Student: An arginine on one of the target's strands stands out, with two acidic residues just before it. The target is a DUF424 family protein from the DPANN group: MLVKIHKAEDRKIVSIADKDIIGKEFEEGEKYLKISEYFYNGEEMEEEKILELLKSTNSANIVGENAIKFAIDNSIIEEDHILKVEGVPCAIVIFDES

The starting binder is a 90-residue helical miniprotein: SLSVDEIIKEFRKNGYYNAANVVLITKGEIPRLSERARIDIVWQVASNIDDVDKGKEVIYALIDALIKDEKLKEEAKRVVESVAEQKRAQ

Predicted complex (target, then binder):
Amino acid sequence: MLVKIHKAEDRKIVSIADKDIIGKEFEEGEKYLKISEYFYNGEEMEEEKILELLKSTNSANIVGENAIKFAIDNSIIEEDHILKVEGVPCAIVIFDES
Amino acid sequence: SLSVDEIIKEFRKNGYYNAANVVLITKGEIPRLSERARIDIVWQVASNIDDVDKGKEVIYALIDALIKDEKLKEEAKRVVESVAEQKRAQ
């Protein structure tokens, strides 16, 4: 899975994406999803390292079947927060306790 | 100010579909989030618009809808400008 780290101010957001969908666009009726290289084209990272990274991450954006399965299996996201376009799943989690 | 649903519609109307997706996916979580954490929604929205300068009107409408604290609104605007600068440099 590819991981890209975005930093601004004192915050960090992370994209987690399946490698094989980078740069692709998906359209289904009125739904549209582009896996932009700017936001998703990061570096390969093993699951254990991703879990450690997320401990210091403010939010994540997760796309692709393998990335989403990883996130569900590790209780990062719940299935009812997933958007699908042409069967490609996408989810966003914000790590906040207010 | 516009509601979250109206903002999703505005993003779609302008062709900013990935930005609309960010708001749609996070909509149910917004009431539980601190205003500081809502900046992350704004950040992901801006990151998912190719021409941030053209999208700024709708992005700022989103900031106004999600954040009432003026200091945090200014922080959100600084984040949006940082994204815009990064994209202009590419």

Tutor: That is target R11, which faces binder helix 3. Every structure here, and every gain, loss or tie in binding, is a computational estimate, not a measurement. Each mutant alters the binder and is compared with the template, the best design so far.

Student: Is binding impaired by A37V, in helix 3?

Tutor: No, it's predicted to be preserved, and the template stays. Alanine rests against target D96, while valine only grazes D96 and I94, so the extra bulk seems to buy nothing.

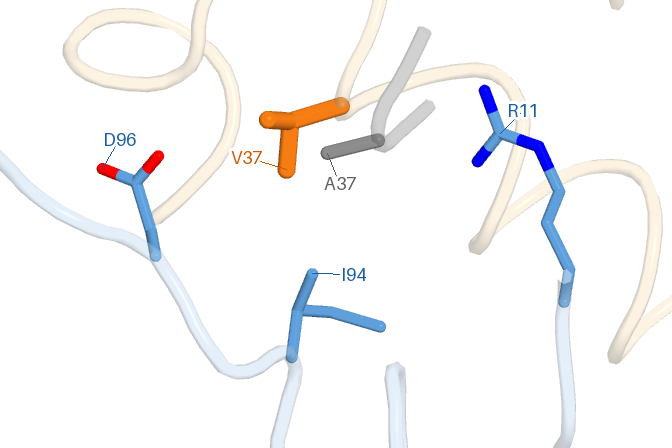
A37V near target R11, I94 and D96, with the old side chain gray, the new one orange and target residues blue. Dashes in these pictures mark polar contacts in a single prediction; a bond that most other predictions lack is treated as absent in the text.

Student: Does R32T/Q44T/S47P weaken or strengthen the association?

Tutor: Weakens it, in the model. Binder position 32 loses a backbone hydrogen bond to target S98, and the shorter T44 loses glutamine's hydrogen bonds to target S59 and N61. P47 adds contact with target Y38, but proline can strain a helix. The blame can't be apportioned.

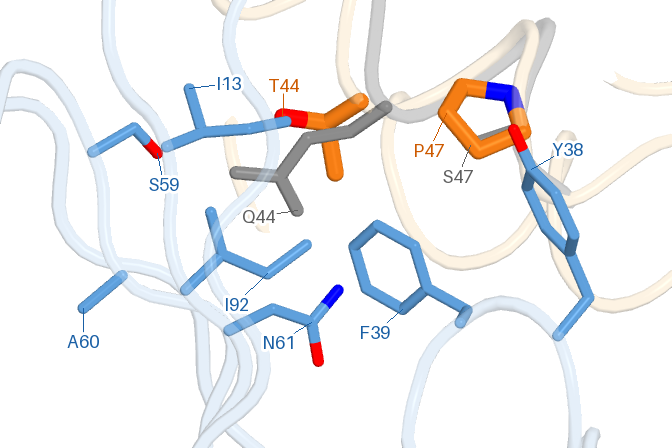
Q44T and S47P with target I13, Y38, F39, S59 and N61.

Student: Would L33W, in the loop before helix 3, disrupt binding?

Tutor: Yes, weaker binding is expected. Leucine lies against target I94 and D96, whereas tryptophan keeps only I94, perhaps because its rigid ring fits less well.

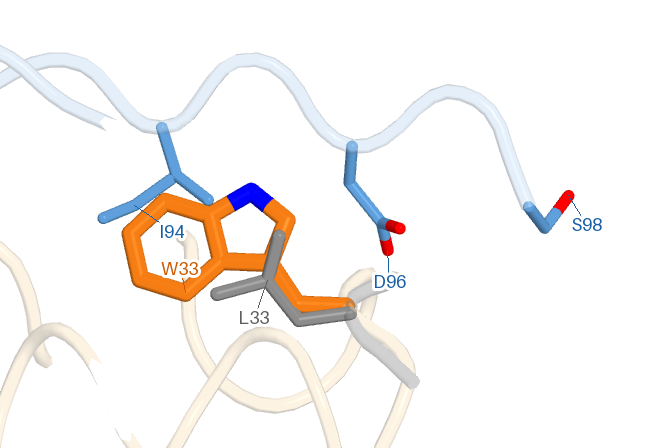
L33W beside target I94, D96 and S98.

Student: With N18W/R36D/Q90I, would the binder hold on more firmly?

Tutor: No, about as firmly by prediction, so none is kept. D36 turns a like-charge pairing with target R11 into a salt bridge. W18 lies against target Y32 and K34 but gives up a hydrogen bond to the K34 backbone, and I90 still touches target Y38. Gains and losses may cancel.

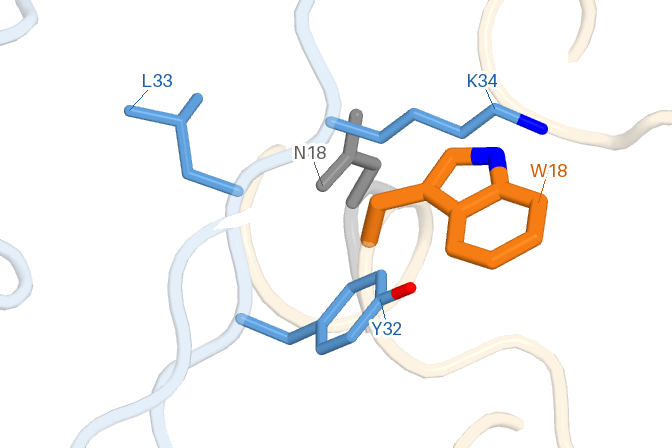
N18W beside target Y32, L33 and K34.

Student: Does I25V/T26I/R36T impair binding?

Tutor: Yes, it's computed to be impaired. In helix 2, the smaller V25 loses target C90, while I26 adds target I94. T36 hardly reaches target R11, and binder N21 loses its hydrogen bond to the target Y32 backbone. Helix 2 may sit less snugly, but no mutation is isolated.

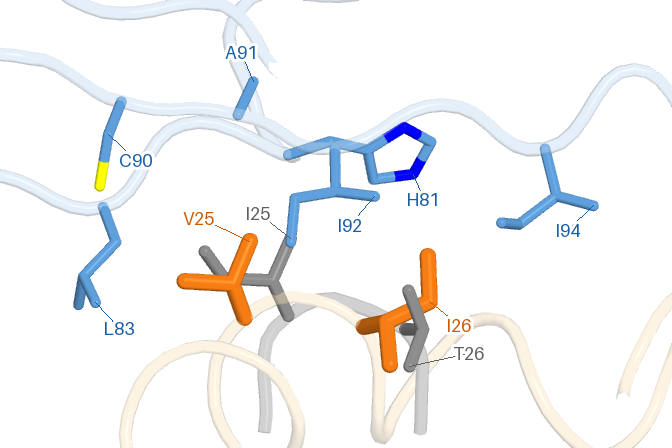
I25V and T26I against target L83, C90, A91, I92 and I94.

Student: Is the association weaker or stronger with N48D/V79Q/K87E?

Tutor: Far weaker, as modelled. Binder positions 48 and 79 only brush the target before and after, while E87 loses lysine's contact with target Y38. Making the binder more negative may be costly against an acidic target, but the contacts don't explain so large a drop.

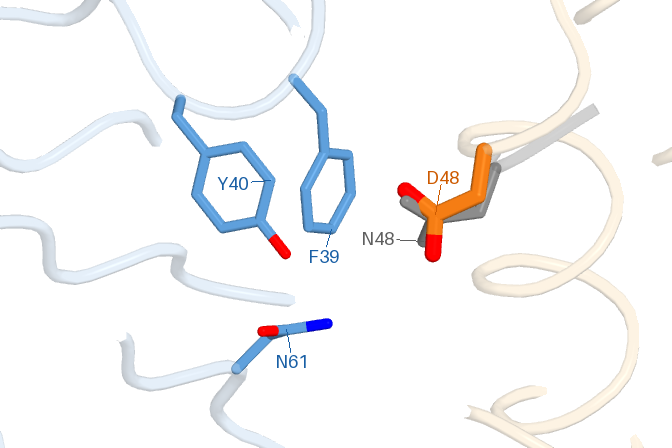
N48D near target F39, Y40 and N61.

Student: Would L33E disrupt binding?

Tutor: Yes, the prediction is weaker binding. Like tryptophan, glutamate keeps target I94 and loses D96, whose charge may also repel it. Both results suggest that leucine's shape suits this spot.

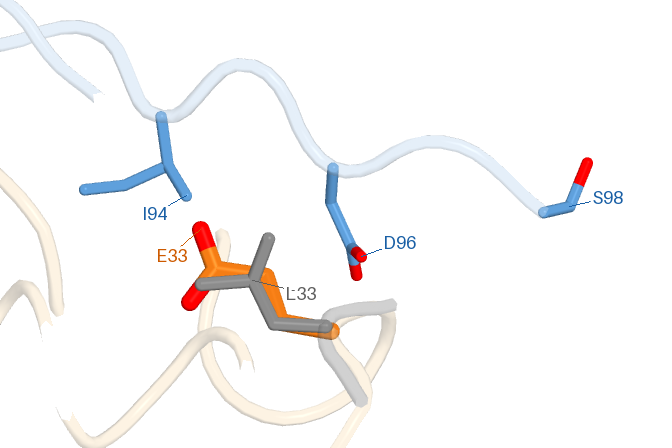
L33E beside target I94, D96 and S98.

Student: Would Y17W, in helix 2, give a firmer hold?

Tutor: No, the predicted hold is about the same, and tyrosine stays. Either ring lies against target Y32, and the larger one finds no further partner.

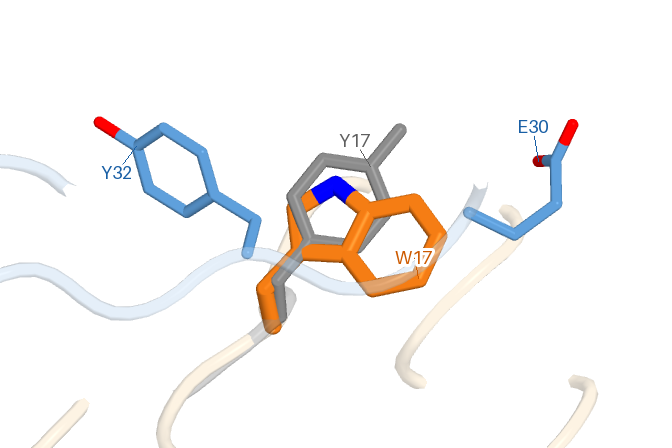
Y17W near target E30 and Y32.

Student: Is binding impaired by Q44E?

Tutor: No, it's preserved in the model, and the template is unchanged. Glutamate has glutamine's reach and keeps the hydrogen bonds to target S59 and N61, while trading contact with target F39 for I92. Length and hydrogen bonding seem to matter more here than charge.

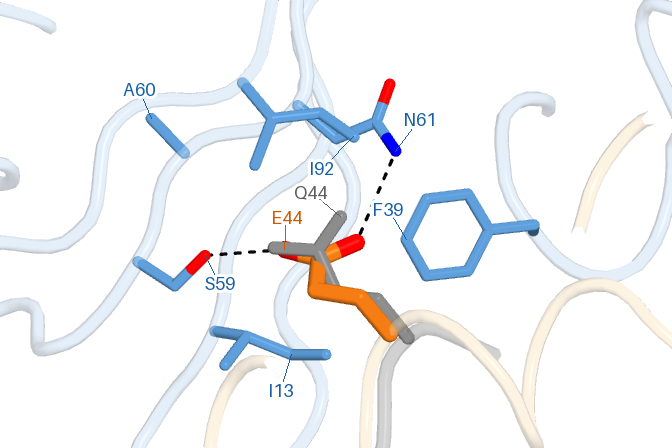
Q44E among target I13, F39, S59, N61 and I92.

Student: Does R36K/S82T/Q86H weaken or strengthen the association?

Tutor: Strengthens it, by prediction, and this becomes the template. K36 forms a salt bridge with target D10 and lies along R11, where arginine simply brought a like charge close. In helix 5, T82 just reaches target A8, and H86 rests on target Y38 in place of a hydrogen bond. The three share the credit.

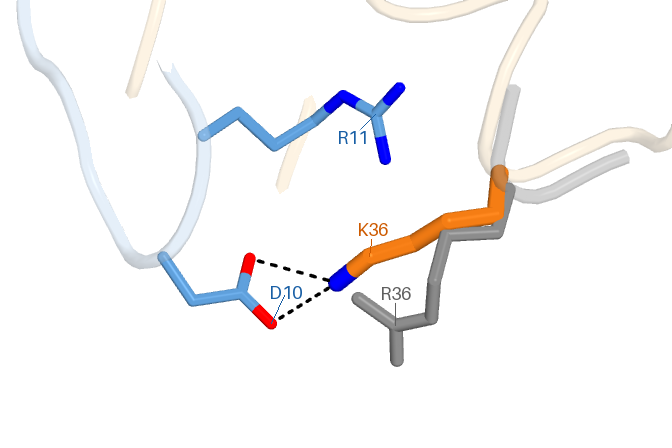
R36K beside target D10 and R11.

Student: Would D40S, in helix 3, disrupt binding?

Tutor: No, it's expected to enhance binding, and it joins the template. Aspartate has a salt bridge with target R11 and a hydrogen bond to target S59. Serine gives up both and touches target I94. Binder I39 now meets R11, and binder K36 gains a backbone hydrogen bond to it while losing its salt bridge with D10. A small, neutral residue may let the helix settle without burying a charge.

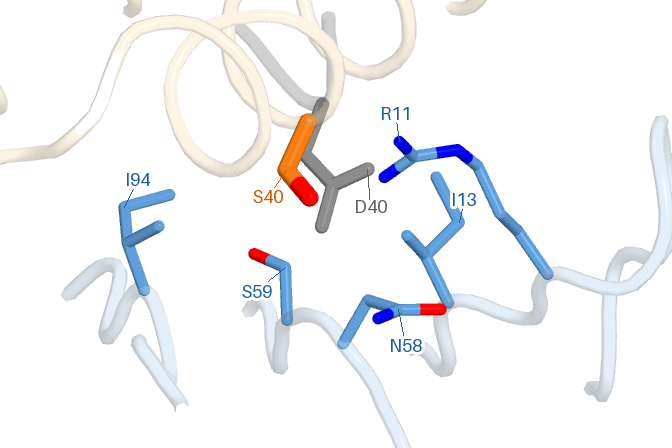
D40S among target R11, I13, S59 and I94.

Student: With V79S, would the binder hold on more firmly?

Tutor: No, less firmly, as computed. Valine in helix 5 sits against target A8 and E9, while serine makes no lasting contact, presumably being too small and polar.

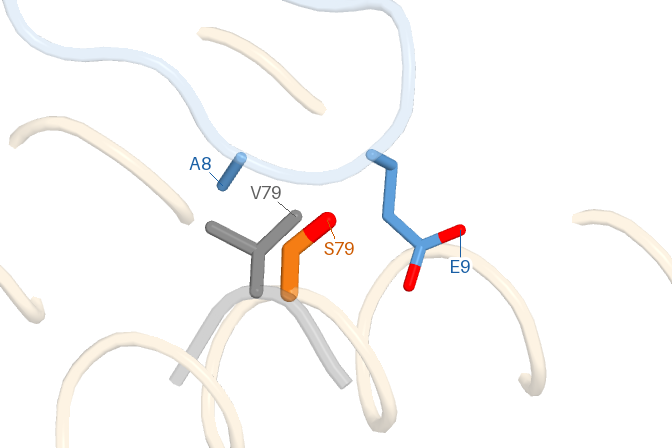
V79S near target A8 and E9.

Student: Does N18K impair binding?

Tutor: Yes, in the prediction. Lysine keeps target Y32 but loses both the contact and the backbone hydrogen bond with target K34, which may repel it. Binder Y17 and N21 also lose their links to Y32. The earlier W18 at least stays against K34.

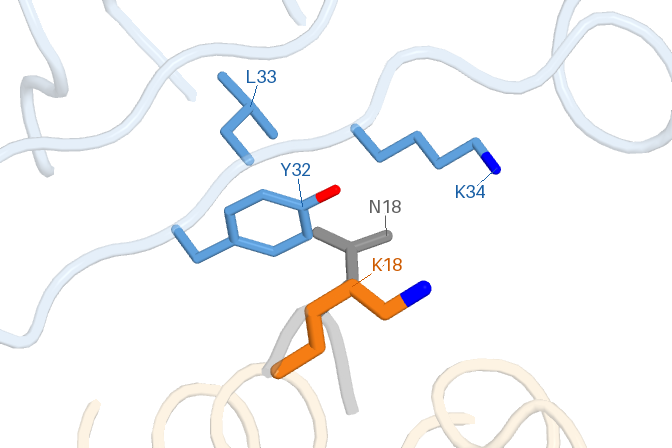
N18K beside target Y32, L33 and K34.

Student: Is the association weaker or stronger with I39W?

Tutor: Weaker, as modelled. Both side chains lie against target R11, so the local contacts don't explain it. Binder E29 loses a hydrogen bond to target H81, which hints that the bulk shifts the binder.

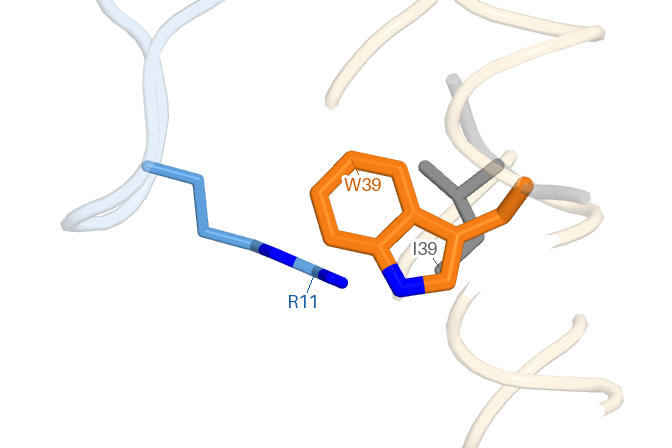
I39W beside target R11.

Student: Would W43F, in helix 3, disrupt binding?

Tutor: No, predicted binding improves, and the mutation is carried forward. Phenylalanine still covers target H6, K7, A8, R11 and I13, losing only K12. Binder I25 gains target C90 and binder N48 gains target F39, so the smaller ring may allow closer seating.

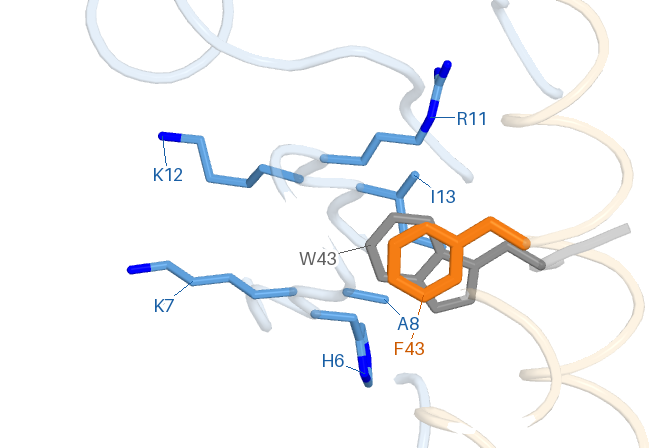
W43F against target H6, K7, A8, R11, K12 and I13.

Student: Would N48L give a firmer hold?

Tutor: No, the computed hold is about the same, so asparagine stays. Leucine keeps target F39 and adds Y40, but the wider nonpolar contact brings no evident benefit.

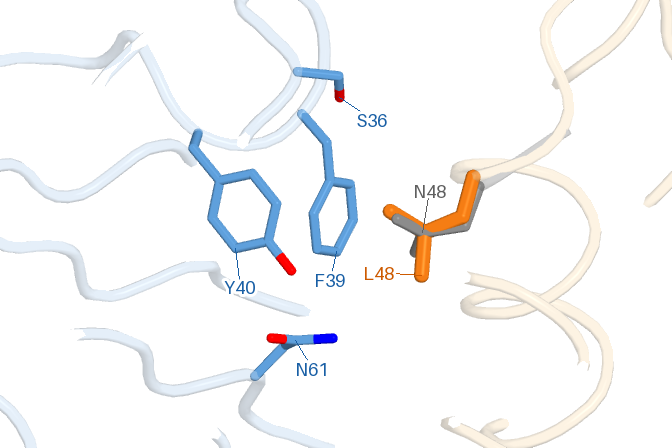
N48L near target F39, Y40 and N61.

Student: Which design is best overall?

Tutor: The one carrying R36K/D40S/W43F/S82T/Q86H, which is predicted to bind far better than the start, with a confidently modelled interface: SLSVDEIIKEFRKNGYYNAANVVLITKGEIPRLSEKARISIVFQVASNIDDVDKGKEVIYALIDALIKDEKLKEEAKRVVETVAEHKRAQ

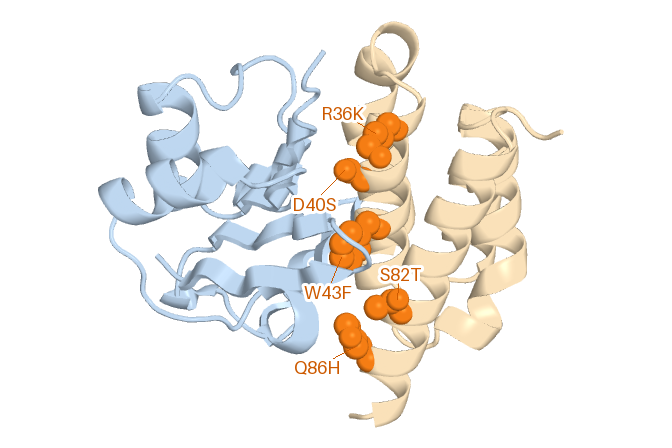
The final complex, with the target pale blue, the binder pale orange and side chains that differ from the start as orange spheres.

Student: So what does this target want from a binder?

Tutor: The predictions favor nonpolar cover for target L83, C90, I92 and I94, supplied by binder V22, I25, L33 and I41. Binder N18 and N21 hydrogen-bond to the target backbone at K34 and Y32, and an aromatic at binder 17 rests on Y32.

Along helix 3, they favor isoleucine over tryptophan at 39, a small neutral residue at 40, phenylalanine at 43, and a side chain at 44 long enough to hydrogen-bond to target S59 and N61. In helix 5, they favor valine at 79 against target A8 and E9. Binder K36, T82 and H86 are supported only as a group.

They argue against tryptophan or glutamate at binder 33, lysine at 18, serine at 79, and N48D/V79Q/K87E together. Around target R11, a close fit appears to count for more than an opposite charge.